The target was the protein component of bacterial ribonuclease P, with the sequence: MVRFTFPPSCRIRNRSEYDRVFAAGKSRHTANFRVVIAPAEGDSSRLGLVVSRKVGKAHTRNRVKRLTREWFRLNRHSFISAMDLVVVAKPGAAKLSFNELTLELETVIERWRRDSQSHS

The starting binder was a nanobody of 124 residues, with the sequence: QVQLVESGGGLVQAGGSLRLSCAASGFTVSDYTMAWFRRAPGKEREFVAAILALSGSTFYTDSVKGRFTISRDHAKNTVSLQMNSLRPEDTAVYYCAARAGLFLNRRGPAYVYWGQGTRVTVSA

Structure prediction before any mutation:
């Protein structure tokens, strides 16, 4: 049975880890997110979330977090190379469906990948 | 309302061919990553083939490479699976599935929309 897990080792947790990704990573904006992407430090991709009170009330923020974690859990093995990914939600993220969130995040990641490879 | 309807299954002898079709309604096929999965008797559902949203890049599980071809038809809004050189181990219910993302994903739970399946039986 294939496991769809989001273990603690796949989470960016402390301030120093976030600071490394913000400093070393490439930042891209979408309508509803700022996405910061750095090469992973280990063999597995990791996710950090920033969902401030500007996104909404606690219930709304928790929904955005849950959908983003669900997306990551289902797709973290589908990235071509392991990455440390910080997803910063903008207020508009509150209204996204899972499908809309999936498309928006994967579009920006694919664009980042193409830009990195086409310069070689 | 989103629907996926598979057709084209049946009984075929080993070495034969079948073409499965998946008619989509409620979304444009080329905007979604489309995949075929199959479930053999007594086994878990497994990935067979995918065609990625927009780019149309195709991917196959190792056991079907060179024998199966996934394609899509924009005008008919369908996805097809051409299955050649069929073997008894290809016997399964075949499912069409869709996800909104652009990345290859071989894992069934990542797919949001599913067809009811079409049965393929390959006799020795």
């Amino acid at each position: 049975m294939v496991r769809f897990t989001f273990p603690p080792s796949c989470r960016i947790r402390n301030r120093s880890e976030y600071d490394r990704v913000f400093a070393a990573g490439k930042s891209r904006h979408t309508a509803n997110f700022r996405v910061v992407i750095a090469p992973a430090e280990g063999d597995s991709s990791r996710l950090g979330l920033v969902v401030s009170r500007k996104v909404g009330k606690a219930h709304t923020r928790n929904r955005v977090k849950r959908l983003t974690r669900e997306w990551f859990r289902l797709n973290r093995h589908s990235f071509i190379s392991a990455m440390d990914l910080v997803v910063v939600a903008k207020p508009g993220a509150a209204k996204l469906s899972f499908n809309e969130l999936t498309l928006e995040l994967e579009t920006v990641i694919e664009r980042w990948r193409r830009d990195s490879q086409s310069h070689s | 309302q989103v629907q996926l309807v598979e057709s084209g299954g049946g009984l075929v002898q080993a070495g034969g061919s079948l073409r499965l079709s998946c008619a989509a309604s409620g979304f444009t096929v080329s905007d979604y990553t489309m995949a075929w999965f199959r479930r053999a008797p007594g086994k878990e559902r497994e990935f067979v083939a995918a065609i990625l949203a927009l780019s149309g890049s195709t991917f196959y599980t190792d056991s079907v490479k060179g024998r199966f071809t996934i394609s899509r038809d924009h005008a008919k809004n369908t996805v097809s699976l051409q299955m050649n050189s069929l073997r008894p181990e290809d016997t399964a219910v075949y499912y069409c599935a869709a996800r909104a993302g652009l990345f290859l994903n071989r894992r069934g739970p990542a797919y949001v929309y599913w067809g009811q399946g079409t049965r393929v039986t390959v006799s020795a």

Residues are numbered sequentially along each chain, without an antibody numbering scheme. All structures and binding outcomes here were computed, and none was checked by experiment.

The site lay mainly on two helical stretches of the target, around N75 and E106, together with the loop residues F4, S78 and F79. The nanobody met it through its third complementarity-determining region, CDR3. Binder R99 formed a salt bridge with target E106, binder A100, L102 and F103 lay along the same helix, and binder R107 and P109 rested against target F4. Binder N105 and Y113 added hydrogen bonds. Each mutant was made from the best design so far, the incumbent, and compared with it.

Given L102R/R107Y, binding was expected to diminish. In the starting design, binder L102 lay against target L103 and T107 and made a backbone hydrogen bond to E106. The first swap put a charge beside a hydrophobic neighbour, and the second replaced the flexible arginine at target F4 with a rigid ring. The mutant could not be placed reliably, so either swap may have been responsible, and the starting design stayed.

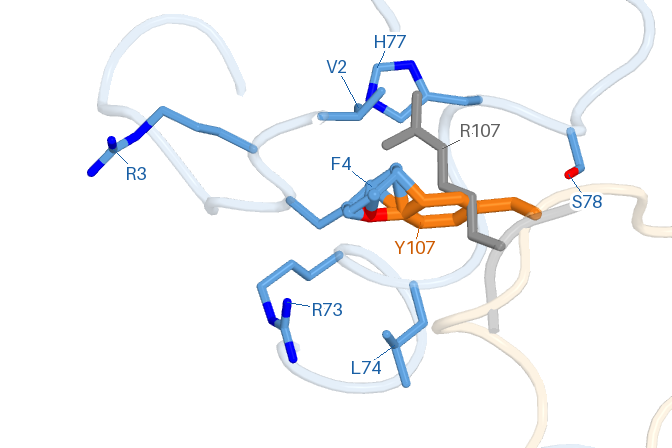
Binder swap R107Y near target F4, L74 and H77, with the old side chain in gray, the new one in orange and target residues in blue. These views use one predicted model apiece and draw its polar contacts as dashes; the text counts only contacts that most of the models share.

In a test, L102I/F103H would be expected to come out far behind the incumbent. Binder F103 had packed against target F79, E106 and I109, with a backbone hydrogen bond to E106. Histidine is smaller and more polar, probably a poor match for this largely hydrophobic patch, while isoleucine moved the branch of residue 102 next to the backbone. No dependable pose emerged, and neither swap was kept.

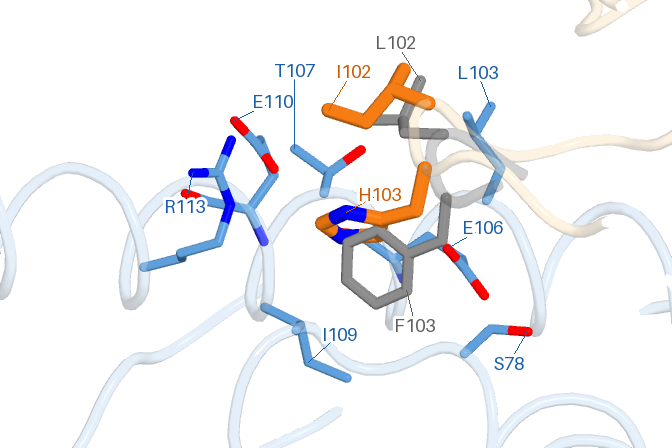
Binder swaps L102I and F103H beside target L103, E106, T107 and I109.

Mutant P109E/V112T had a higher predicted affinity than the incumbent. Binder P109 had touched only target F4. The glutamate kept that contact, lay against target L74 and formed a salt bridge with target R73. Binder residue 112 only grazed target N99, whether as valine or threonine. The new charge pair was thus the likelier source of the gain, although the swaps were not tried separately. Both were carried forward.

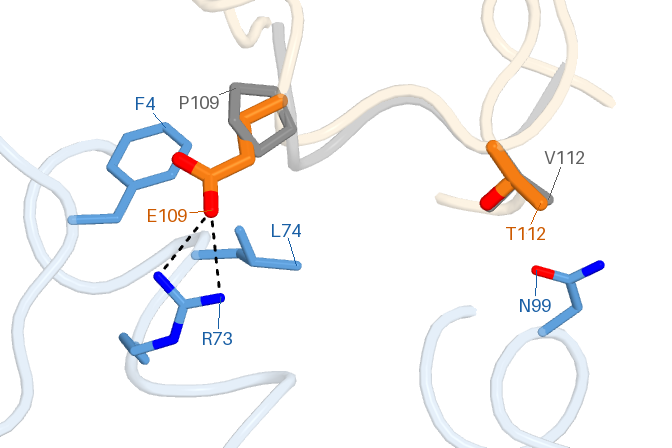
Binder swaps P109E and V112T with target F4, R73, L74 and N99.

As a result of F103H/R107W, predicted affinity fell sharply. In the new incumbent, binder F103 contacted target N75, S78, F79, E106 and I109, while binder R107 lay on target F4 and hydrogen-bonded to the backbone of V2. Histidine again made a well-surrounded ring more polar, and tryptophan lacked the flexible reach of arginine. Without a credible model of the complex, the two effects could not be separated.

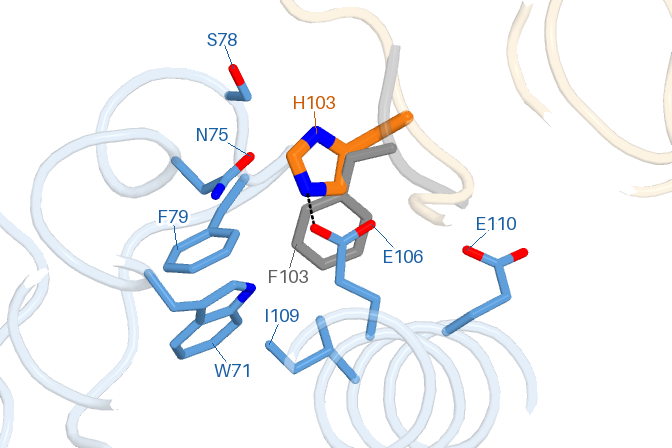
Binder swap F103H among target W71, S78, F79 and I109.

With F103N/Y113Q, much weaker binding was expected. Asparagine offered a small polar amide where the phenyl ring had met target F79 and I109. Binder Y113 had hydrogen-bonded to target N99, and glutamine, though capable of such bonds, is shorter and may not have reached. These remained inferences, since the mutant's position on the target was uncertain.

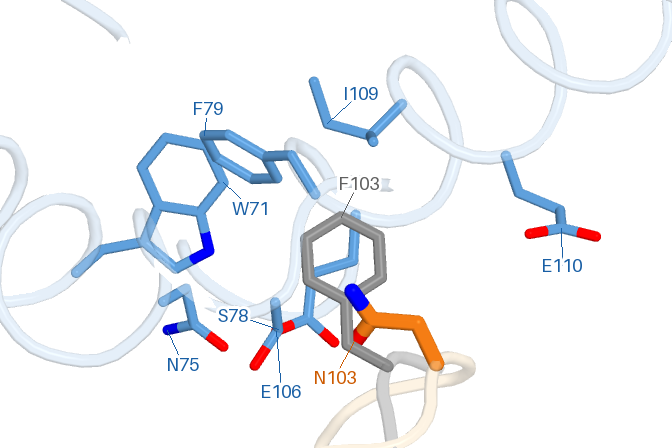
Binder swap F103N with target N75, F79, E106 and I109.

If tested, F103R/Y113V should by prediction also trail the incumbent by a wide margin. An arginine at binder position 103 might seem suited to the nearby target E106 and E110, but it also brought a charge to the hydrophobic F79 and I109. Valine, meanwhile, had no side-chain group to replace the tyrosine's hydrogen bond to target N99. No reliable pose was found, and the incumbent stood.

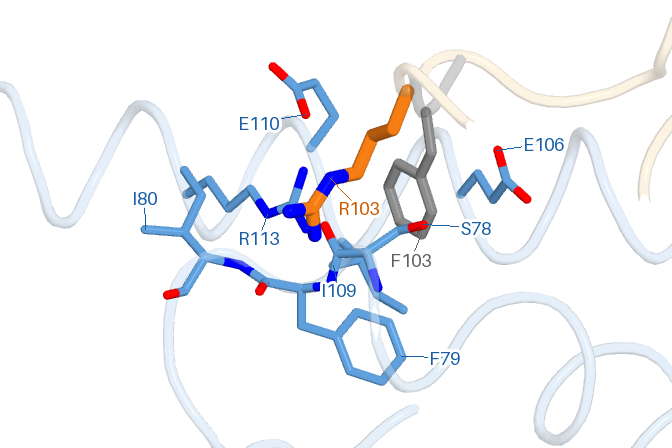
Binder swap F103R, laid onto the earlier design's pose, near target F79, E106, I109 and E110.

For mutant A100W/R107I, computed affinity decreased relative to the incumbent. Tryptophan extended the contacts of binder residue 100 from target N99 to L103 as well. Isoleucine still rested on target F4 but could not make the arginine's hydrogen bond to the backbone of target V2. Elsewhere, binder F103 lost its contact with target S78. The added packing apparently did not pay for these losses, and both swaps were dropped.

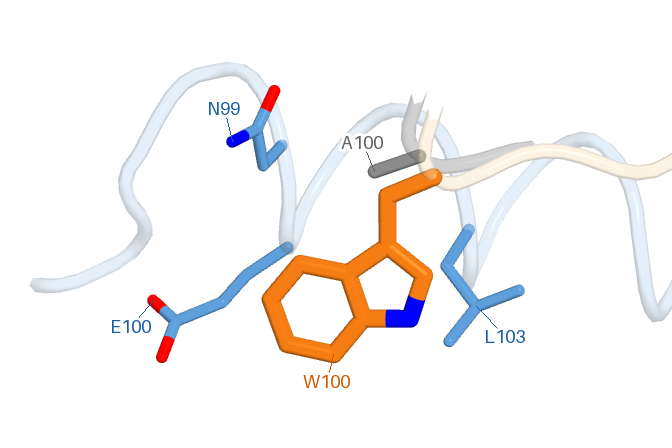
Binder swap A100W beside target N99, E100 and L103.

As a result of A100R/L102V, predicted affinity rose. Binder R100 lay against both target N99 and L103, where alanine had reached only N99; the long aliphatic stem of an arginine can pack while its charged tip stays in water. The smaller V102 gave up the leucine's contacts with target L103 and T107, but kept those with E106 and E110, along with the backbone hydrogen bond to E106. The two swaps may have been complementary, with R100 covering the target leucine that residue 102 had left. Neither could be credited alone, and both entered the incumbent.

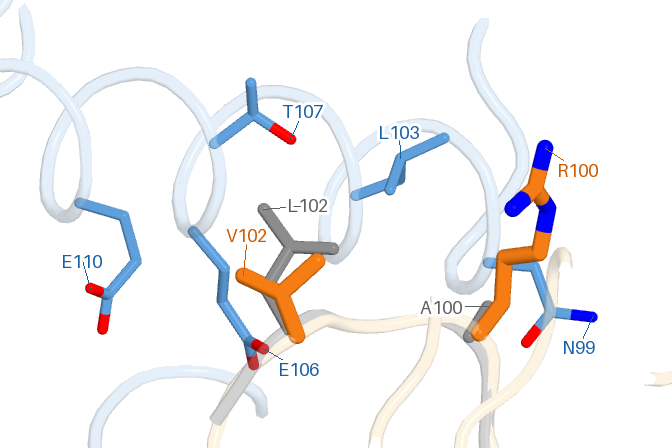
Binder swaps A100R and L102V along target N99, L103, E106 and E110.

Given V102Y/A110W, the expectation was greatly diminished binding. Binder V102 had sat against target E106 and E110, and binder A110 had only brushed target L74. Both were replaced with large aromatic residues, and the complex could no longer be modelled with confidence. Crowding, against the target or within CDR3 itself, was a plausible cause.

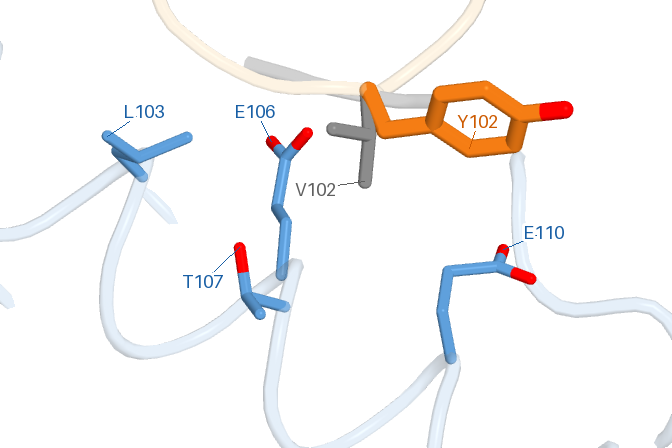
Binder swap V102Y, laid onto the earlier design's pose, with target L103, E106, T107 and E110.

Put to a test, Y32S/A110I would be expected to finish far behind the incumbent. Binder Y32, in CDR1, had made only marginal contact with target N99, as had binder A110 with target L74, and the mutant gave no trustworthy pose. The contacts did not explain so large a loss. One or both residues may have helped to hold CDR3 in shape.

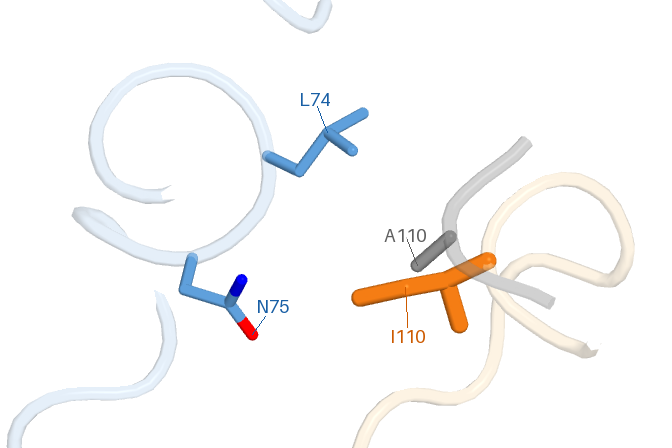
Binder swap A110I next to target L74 and N75.

Mutant R99G/F103Y had a far lower predicted affinity than the incumbent. Binder R99 had linked the two target helices through its hydrogen bond to N75 and salt bridge with E106. Glycine could make neither and would loosen the backbone. Tyrosine preserved the ring at binder position 103 but added a hydroxyl, which is costly to bury without a partner. With no convincing pose, the share of each swap remained unknown.

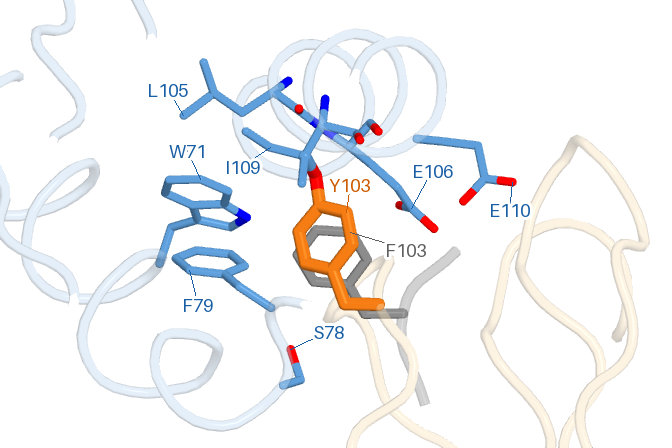
Binder swap F103Y among target W71, F79, L105 and I109.

Following R107D/E109Y, computed affinity decreased. In the incumbent, binder R107 rested on target F4, and binder E109 paired with target R73 and lay against L74, despite the like charge of target E70 nearby. The short aspartate lost F4 and scarcely reached target M1. The tyrosine lost the salt bridge and only skimmed target M1 and L74. Removing the repulsion from E70 seemed not to compensate for loosening this edge of the interface.

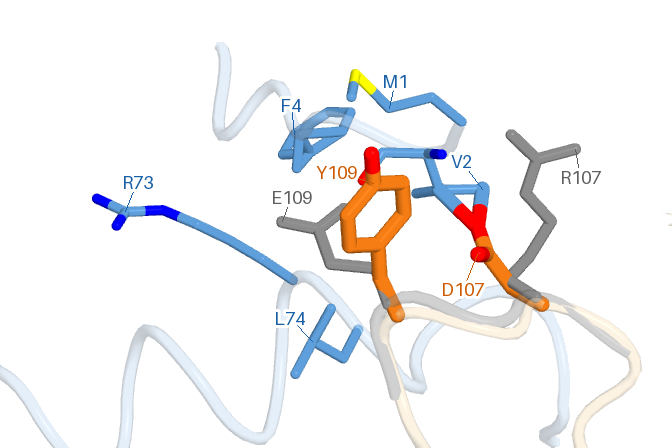
Binder swaps R107D and E109Y with target M1, F4, R73 and L74.

With R99L/R107L, binding was expected to be much poorer. Leucine might have substituted for the stem of binder R107 against target F4, but at binder position 99 it could reproduce neither polar interaction with target N75 and E106. The mutant found no well-defined placement. As with the glycine swap, the result suggested a need for R99 without isolating it.

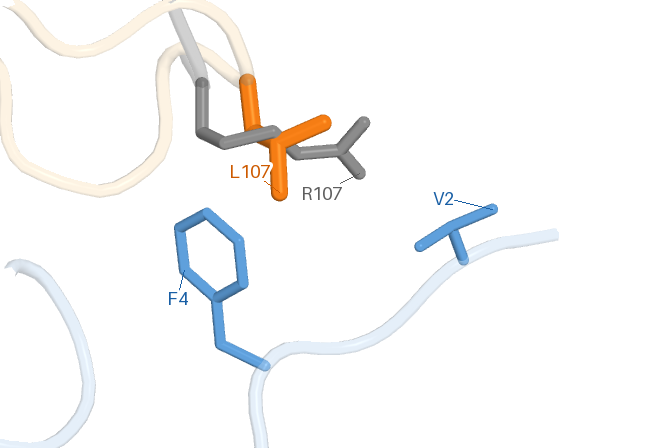
Binder swap R107L, laid onto the earlier design's pose, near target V2 and F4.

Were V102M/R107N tested, the prediction would put it behind the incumbent. Methionine kept the backbone hydrogen bond to target E106, but its side chain lay on target T107 in place of E106 and E110. Asparagine still touched target F4, though without the length or charge of arginine. These modest changes did not clearly show which swap was at fault, and neither was kept.

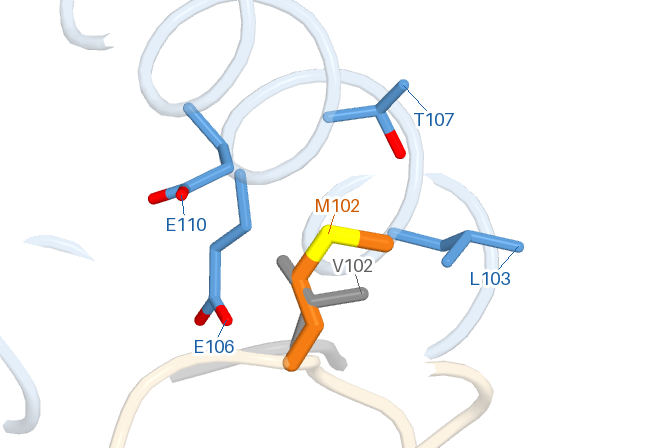
Binder swap V102M beside target L103, E106, T107 and E110.

For mutant R100N/T112D, predicted affinity dropped far below that of the incumbent. Binder R100 had covered target N99 and L103, and binder T112 by now made a hydrogen bond to target N99. Asparagine was probably too short to supply the same packing, and aspartate exchanged a hydroxyl for a charged group that normally only accepts hydrogen bonds. No reliable structure was available to confirm either explanation.

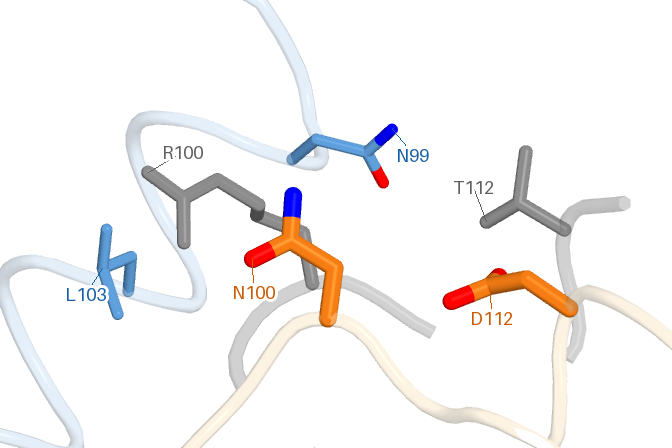
Binder swaps R100N and T112D with target N99 and L103.

The best design overall carried A100R/L102V/P109E/V112T. It was predicted to bind far better than the start, and its interface was modelled with moderate confidence. Its sequence was: QVQLVESGGGLVQAGGSLRLSCAASGFTVSDYTMAWFRRAPGKEREFVAAILALSGSTFYTDSVKGRFTISRDHAKNTVSLQMNSLRPEDTAVYYCAARRGVFLNRRGEAYTYWGQGTRVTVSA

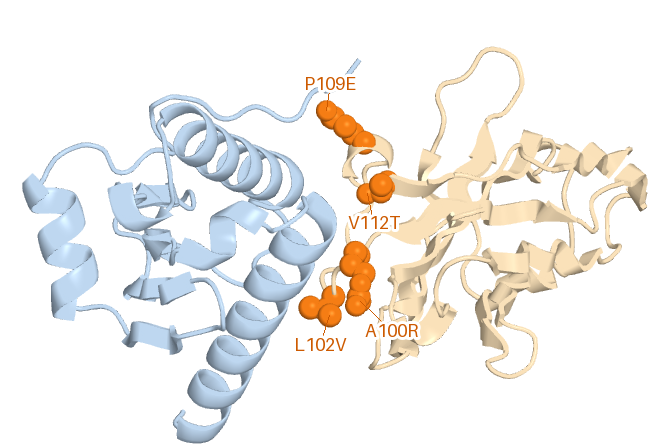
The whole final complex, with the target in pale blue, the binder in pale orange and the side chains that differ from the start as orange spheres.

The predictions favored a CDR3 built around a hydrophobic ring and flanking charge pairs. Binder F103 supplied the ring against target F79 and I109, binder R99 joined target N75 and E106, and binder E109 reached target R73. Along the target helix from N99 to E110, the preferred combination on the binder was a long arginine at 100 and a compact valine at 102, while arginine at 107 remained the favored partner for target F4. Hydrogen bonds completed the interface, from binder T112 and Y113 to target N99, from binder N105 to target L74 and N75, and from the backbone of binder L104 to target S78.

The predictions disfavored mutants with a more polar residue at binder position 103, a replacement for R99 or R107, a bulky residue in place of A110, or swaps that removed the hydroxyls bonded to target N99. Because every mutant carried two swaps, these preferences were best supported where several different pairs agreed, as they did for the phenylalanine at 103.